A binding site built largely from β-strands poses a chemical problem: its exposed backbone and polar side chains already hydrogen-bond to water, and a binder has to repay whatever it displaces. The target here, a multi-ubiquitin domain-containing protein (possibly just one domain of it), presents such a site to a 63-residue minibinder.

Target sequence: MNTPDNNQSTSSEAPGQTKEVEIFVNSRSKTATGKEISYTDVVKLAFADAFQNPNTVYTVTYTYGEANKPGGSMVDGDTVKLKKGMHFNVAFTTRS

Starting binder: DSELVIGFTFYIKRGGKEIEVQIQVSESNLPEVVRWIRRNFPEEADEIIRQLKRLLEAALKRQ

Modelled complex:
């Protein structure tokens, strides 16, 4: 029952886990790390008070900035691969 | 039925300052919002409008 990756990420090698990439959230430069980014993390980057109002619904879209990679949208539970220069937009949506 | 409204937020740099823009957008006021963006941010407008339309479309598909 060994978990050697518990707290040993000091001076980690560059590939994979320590890569910092610049992305944009609502046109604002942000730094993200890792191979993927979740819907929840994107919303929290956009709004410091994210998820404090349980009635607020968040719509998330993203693009890669490259013509050969179409963007998309995200819902709760989604992740997307993290790429330098991705542009996310987060809106709060009011139902009825 | 009530109309879906999104709170659209983006940031623009002007004169070394970062300006936050927040706009309530719906299908009914979208043409007015597009004109306002083109008037106020002509260099950035095409990209901003593309992002706004993607957001509104995604929001409409959820409900």
């Amino acid at each position: 029952m060994n978990t050697p990756d518990n707290n040993q990420s000091t001076s980690s090698e560059a590939p994979g886990q320590t890569k910092e990439v610049e992305i944009f959230v609502n046109s604002r430069s942000k730094t993200a790390t890792g191979k993927e980014i979740s819907y929840t993390d994107v919303v929290k980057l956009a709004f410091a008070d994210a998820f404090q109002n349980p009635n607020t619904v968040y719509t998330v879209t993203y693009t890669y900035g490259e013509a050969n990679k179409p963007g998309g949208s995200m819902v709760d539970g989604d992740t997307v691969k993290l790429k330098k220069g991705m542009h996310f937009n987060v809106a709060f949506t009011t139902r009825s | 039925d009530s109309e879906l409204v999104i709170g659209f937020t983006f940031y623009i740099k002007r004169g070394g300052k970062e300006i936050e823009v927040q706009i309530q957008v719906s299908e009914s006021n979208l043409p007015e919002v597009v004109r306002w963006i083109r008037r106020n941010f002509p260099e950035e407008a095409d990209e901003i409008i593309r992002q706004l339309k993607r957001l509104l479309e995604a929001a409409l598909k959820r409900q």

The binder's first strand pairs with the target's backbone, while its second helix lies across the target's sheet. All structures and binding effects described here are computed predictions, not measurements. Each round mutates the baseline, the best design so far.

## Round 1: S2P/E18Q

Problem: Binder loop residue S2 rests on target S96, and E18, in the second strand, forms a salt bridge with target R28. What does S2P/E18Q do?

Solution: The pair is predicted to be deleterious and is dropped. P2 has no steady contact, Q18 only grazes target S27, and binder V5 loses its backbone hydrogen bond to target T94. The missing salt bridge may matter, but neither mutation is isolated.

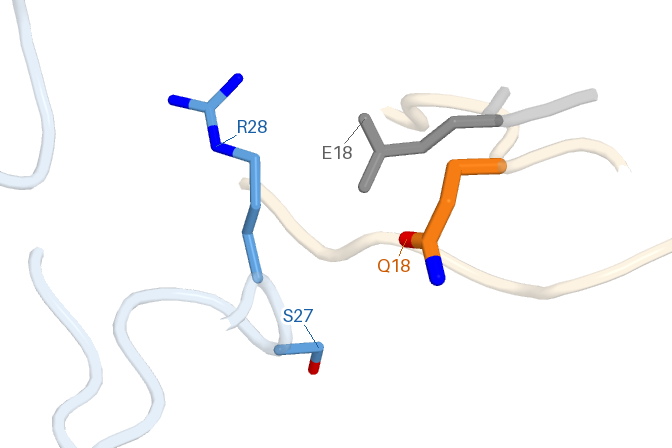
E18Q beside target S27 and R28, with the old side chain gray, the new one orange and target residues blue. Only one of the repeated predictions is pictured each time, with dashes for its possible hydrogen bonds; the text counts only contacts that most of the models share.

## Round 2: F10Q

Problem: F10, in the binder's first strand, only brushes target N26 and S27. How does F10Q fare among these polar neighbors?

Solution: It scores below the baseline. Q10 lies against N26 and hydrogen-bonds to target S27 and N89, but binder Y11 loses its hydrogen bond to target R28. In this setting, the new bonds may not repay that loss.

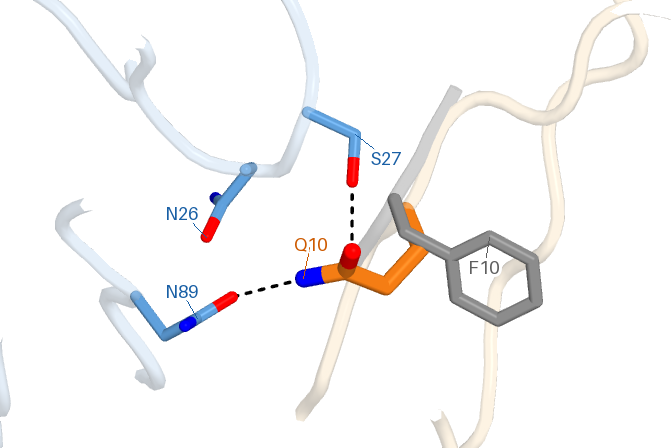
F10Q with target N26, S27 and N89.

## Round 3: L4N/L55Y

Problem: Binder loop residue L4 contacts target T93, and helix residue L55 sits among target T59, T61, N89 and A91. What follows from L4N/L55Y?

Solution: The variant is computed to be strongly unfavorable. No reliable bound structure emerges, so its contacts are unknown. Tyrosine may overfill the leucine's space, or asparagine may give up useful nonpolar packing; the two cannot be separated.

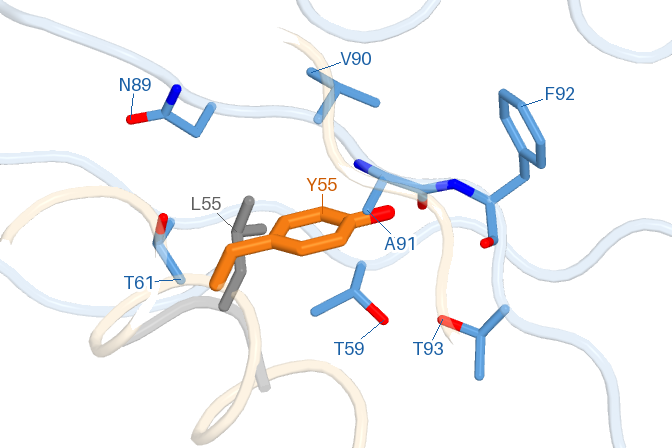
L55Y, overlaid on the earlier design's pose, with target T59, T61, N89 and A91.

## Round 4: Q51N

Problem: Q51, on the binder helix, leans on target N89 and hydrogen-bonds to it. What happens when Q51N shortens it by one methylene?

Solution: The mutation is predicted to be beneficial and enters the baseline. N51 still contacts N89, without the hydrogen bond. The contacts do not explain the gain, though a shorter side chain may cost less to immobilize.

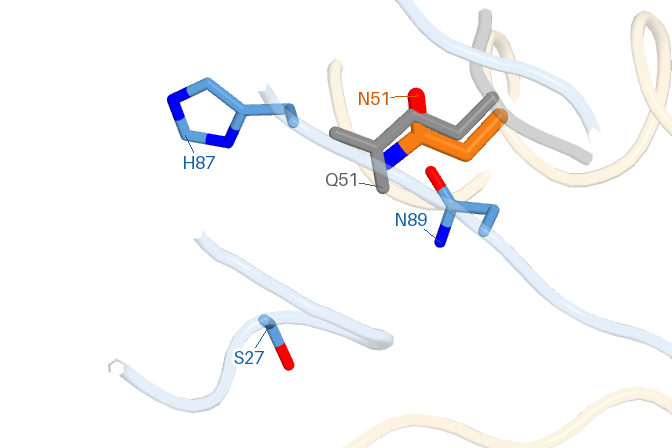
Q51N with target S27, H87 and N89.

## Round 5: E47R

Problem: Binder helix residue E47 makes only glancing contact with target H87. How does the charge reversal E47R score?

Solution: It scores below the baseline, so E47 stays. R47 gains a hydrogen bond to target S27, which leaves the decline unexplained. Perhaps one bond is poor return for ordering a long, flexible side chain.

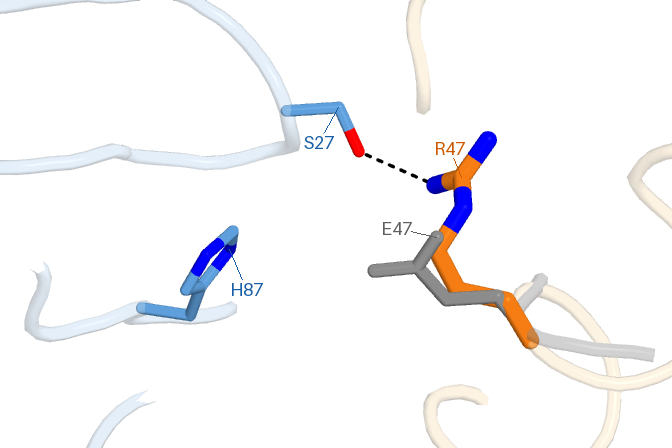
E47R with target S27 and H87.

## Round 6: T9I

Problem: T9, in the binder's first strand, lightly touches target N26, F47 and F92. What comes of T9I, which keeps the β-branch but removes the hydroxyl?

Solution: The mutation is predicted to be neutral and is not kept. I9 settles against both target phenylalanines, as suits a nonpolar side chain, but that packing apparently brings little net gain.

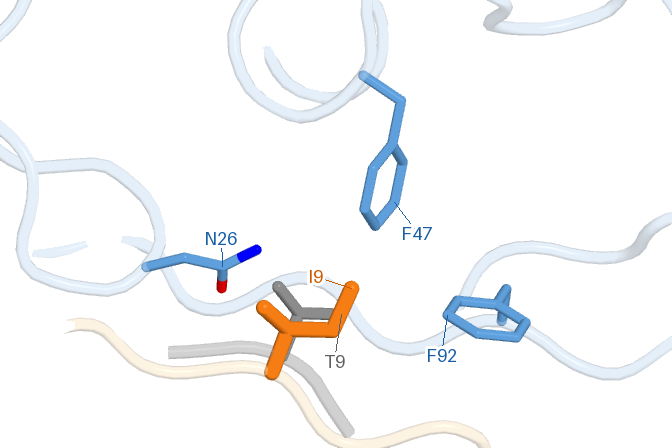
T9I with target N26, F47 and F92.

## Round 7: F10D/A59K

Problem: Binder F10 skims target N26 and S27, while helix residue A59 rests on target T59. What is the effect of adding two charges with F10D/A59K?

Solution: The variant scores far below the baseline, and cannot be placed on the target with confidence. Lysine may crowd the helix contact, and aspartate generally suits strands poorly. Either or both could be responsible.

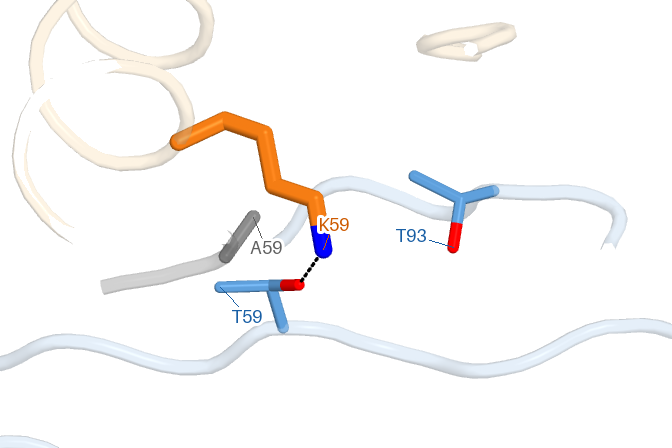
A59K with target T59 and T93.

## Round 8: F8T

Problem: F8 lies in the binder's first strand but has no lasting contact with the target. Does F8T make a difference?

Solution: It is computed to be favorable and is carried forward. T8 hydrogen-bonds to the backbone of target V90 and contacts target A91, and binder T9 gains a backbone hydrogen bond to target N26. Binder Q22 and L55 lose their packing on target F92 and T61, respectively. A small, strand-favoring residue with a hydroxyl probably helps the strands fit together.

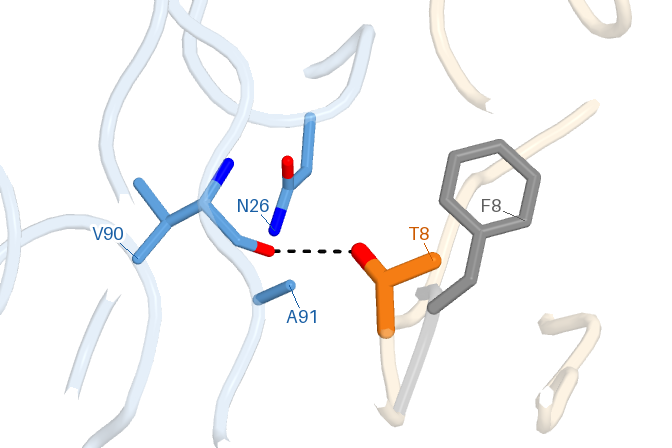
F8T with target N26, V90 and A91.

## Round 9: T8N

Problem: Binder T8 now engages target V90 and A91. How does the amide of T8N compare?

Solution: The exchange is predicted to be deleterious. N8 keeps the V90 bond and adds one to target N26, but no longer packs against A91. Binder S2, E3 and Y11 also gain contacts with target R95, S96 and S27, respectively. Threonine's packing and strand preference may be worth more than these additions.

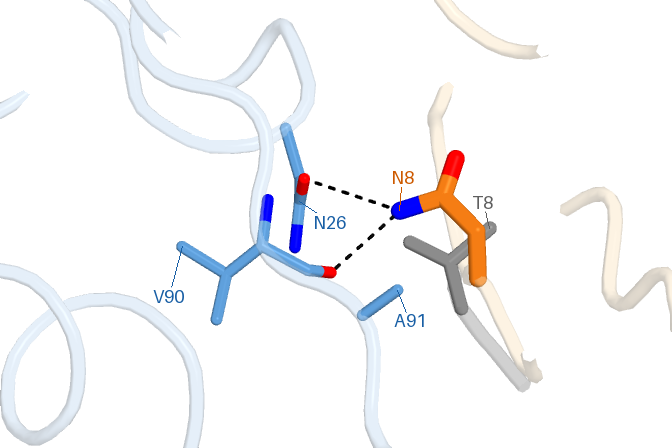
T8N with target N26, V90 and A91.

## Round 10: R54M

Problem: R54, on the binder helix, lies against target T63. What does removing its charge with R54M do?

Solution: The variant scores level with the baseline, and R54 stays. M54 contacts target T61 as well as T63. Methionine plausibly stands in for the hydrocarbon stem of arginine, suggesting that the charge is dispensable.

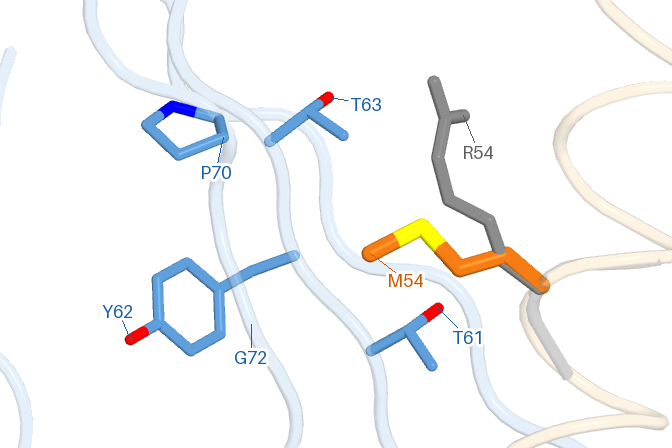
R54M with target T61, Y62, T63, P70 and G72.

## Round 11: G7L

Problem: Binder G7 pairs with target F92 through a backbone hydrogen bond. What happens when G7L gives this strand position a side chain?

Solution: The predicted effect is neutral, and glycine remains. L7 preserves the bond and adds packing against F92. The backbone interaction, which both residues supply, seems to be what counts here.

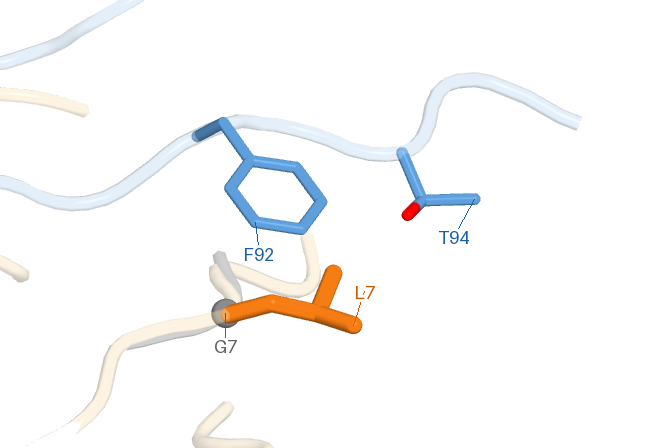
G7L with target F92 and T94.

## Round 12: E3H

Problem: E3, in the binder's N-terminal loop, has no steady partner on the target. How does E3H fare?

Solution: It is computed to be neutral, leaving the baseline unchanged. H3 finds no partner either, so both side chains probably face mostly solvent.

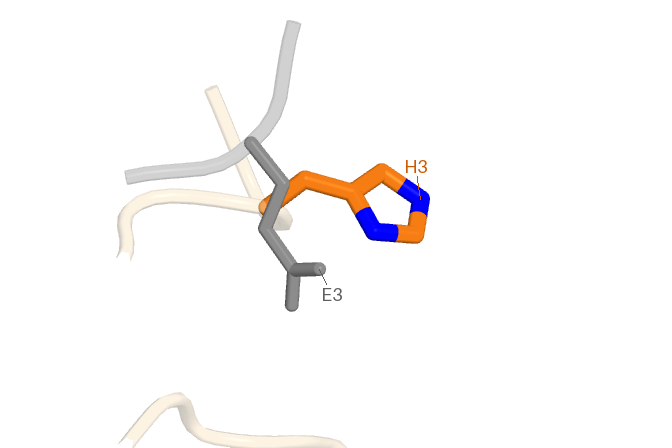
E3H, with no target residue near enough to be drawn.

## Round 13: A59H

Problem: The methyl group of binder A59 meets target T59. What results when A59H puts a ring there?

Solution: The mutation is predicted to be strongly deleterious. H59 contacts target T93 instead, binder L4 loses T93, and binder R62 loses its packing on target V75. The ring probably cannot fit where the methyl sits and so disturbs its neighbors.

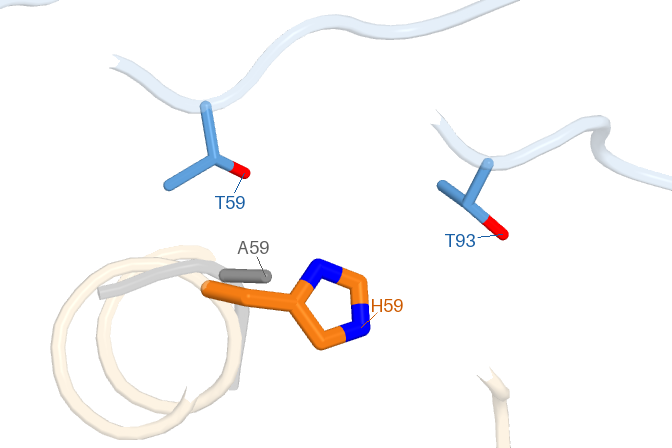
A59H with target T59 and T93.

## Round 14: A58H

Problem: Binder helix residue A58 lies just within reach of target T59, T61 and S73. What does the larger side chain of A58H bring?

Solution: This variant scores far below the baseline. H58 presses against T61 and S73, while binder R62 loses target V75. The extra bulk may push the end of the helix out of position.

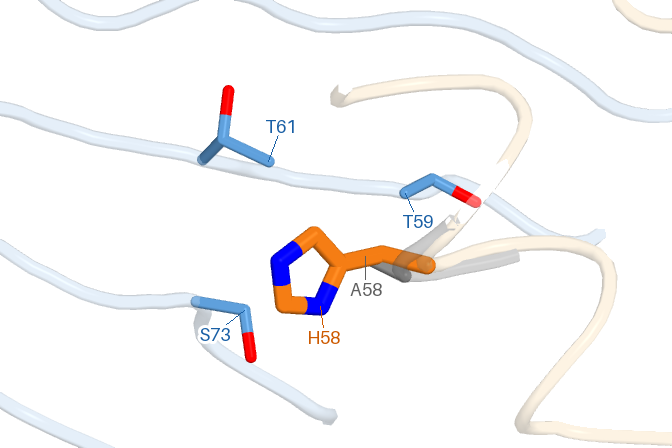
A58H with target T59, T61 and S73.

## Round 15: T8N/R54M

Problem: Binder T8 contacts target V90 and A91, and binder R54 contacts target T63. How does the combination T8N/R54M behave?

Solution: It is computed to be unfavorable. Each new residue repeats its earlier contacts, binder Y11 gains a backbone hydrogen bond to target S27, and binder L55 regains target T61. Since T8N alone scores below this same baseline and R54M alone scores level, T8N is the likely cause.

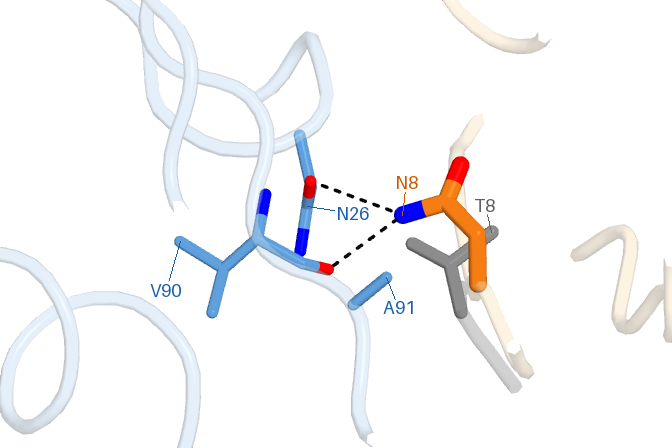
T8N in the double mutant, with target N26, V90 and A91.

## Round 16: A59L

Problem: Binder A59 sits against target T59. How does A59L, a larger but purely aliphatic replacement, score?

Solution: It scores far below the baseline. L59 only grazes target T59 and T93, and binder L4 again loses T93. With leucine and histidine faring alike, size is a likelier explanation than polarity.

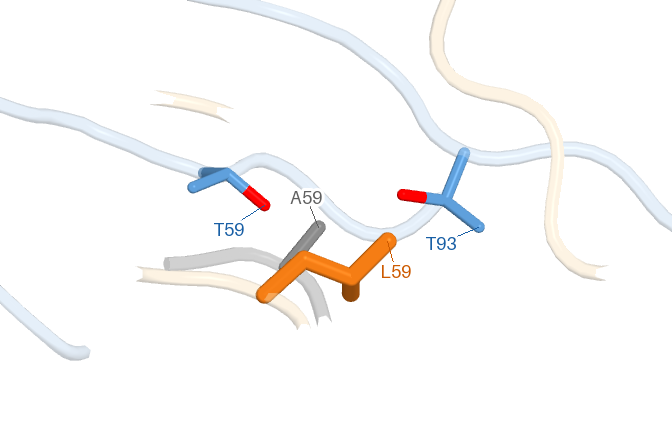
A59L with target T59 and T93.

## Round 17: F10Q/R62Q

Problem: Binder F10 brushes target N26 and S27. R62, at the end of the binder helix, hydrogen-bonds to the backbone of target Y58 and rests on target V75. What does F10Q/R62Q do?

Solution: The pair is predicted to be beneficial and becomes the baseline. Q10 lies against N26 and hydrogen-bonds to target N26 and N89, while Q62 hydrogen-bonds to target T59. Neutral amides plausibly suit these polar partners. F10Q alone scores below the starting design in round 2, so the gain could reflect R62Q, the pairing, or a background that now includes T8 and N51.

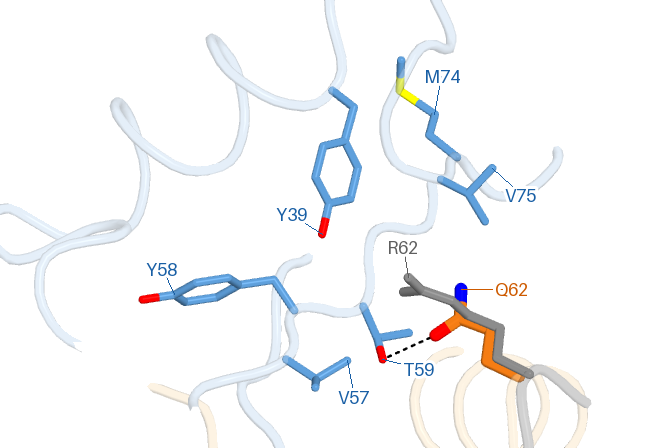
R62Q with target Y58, T59, M74 and V75.

## Round 18: A59Y

Problem: Binder A59 now shares target T59 with binder Q62. What is the effect of A59Y in this setting?

Solution: The computed effect is strongly unfavorable, and alanine stays. Y59 lies on target T93, while Q62 trades its hydrogen bond to T59 for contact with target V75. Once more, bulk appears to unseat the end of the helix.

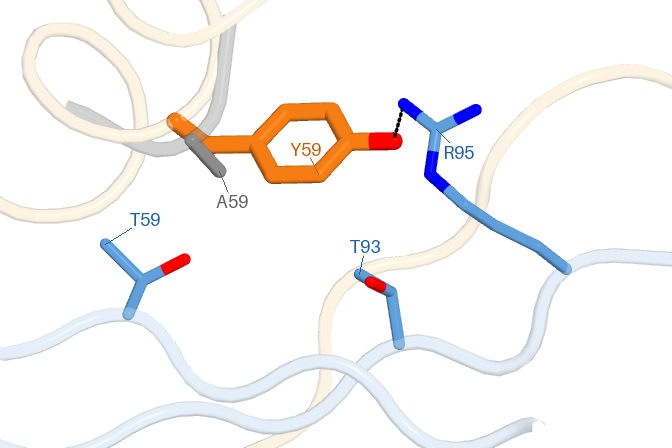
A59Y with target T59, T93 and R95.

## What this target wants

The best design carries F8T/F10Q/Q51N/R62Q and scores far above the start, with a confidently predicted interface.

Final binder: DSELVIGTTQYIKRGGKEIEVQIQVSESNLPEVVRWIRRNFPEEADEIIRNLKRLLEAALKQQ

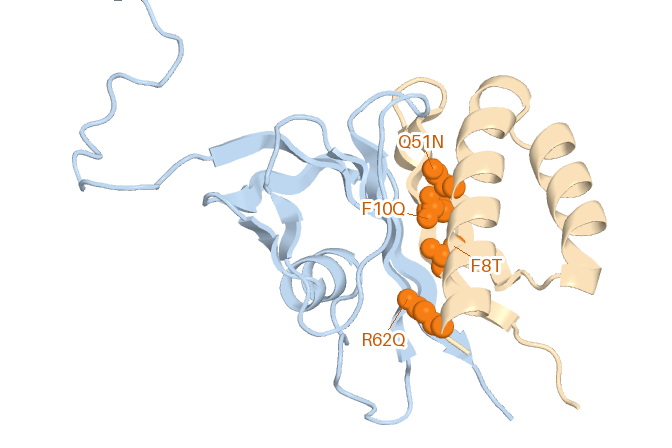
The final complex, with the target pale blue, the binder pale orange and side chains that differ from the start as orange spheres.

The predictions favor a binder strand anchored through its backbone, with G7 paired to target F92, and T9 and Y11 bonded to target N26. Threonine is preferred to phenylalanine or asparagine at binder position 8, where it meets target V90 and A91. Binder Q10 links target N26 and N89, though it is favored only in company with the other retained mutations. On the flanks, nonpolar binder L4 and I6 cover target T93 and A91, and binder E18 keeps its salt bridge to target R28; none of these three is tested alone.

On the binder helix, the predictions favor a short amide at 51 against target N89 and, most clearly, a small alanine at 58 and 59. The best design also keeps L55 over target T59, N89, V90 and A91, and has Q62 bonded to target T59. Binder positions 3, 7, 9 and 54 tolerate the replacements tried.

The main things to avoid are bulk at binder positions 58 and 59, and adding contacts for their own sake: several variants gain hydrogen bonds or packing with no improvement in predicted binding.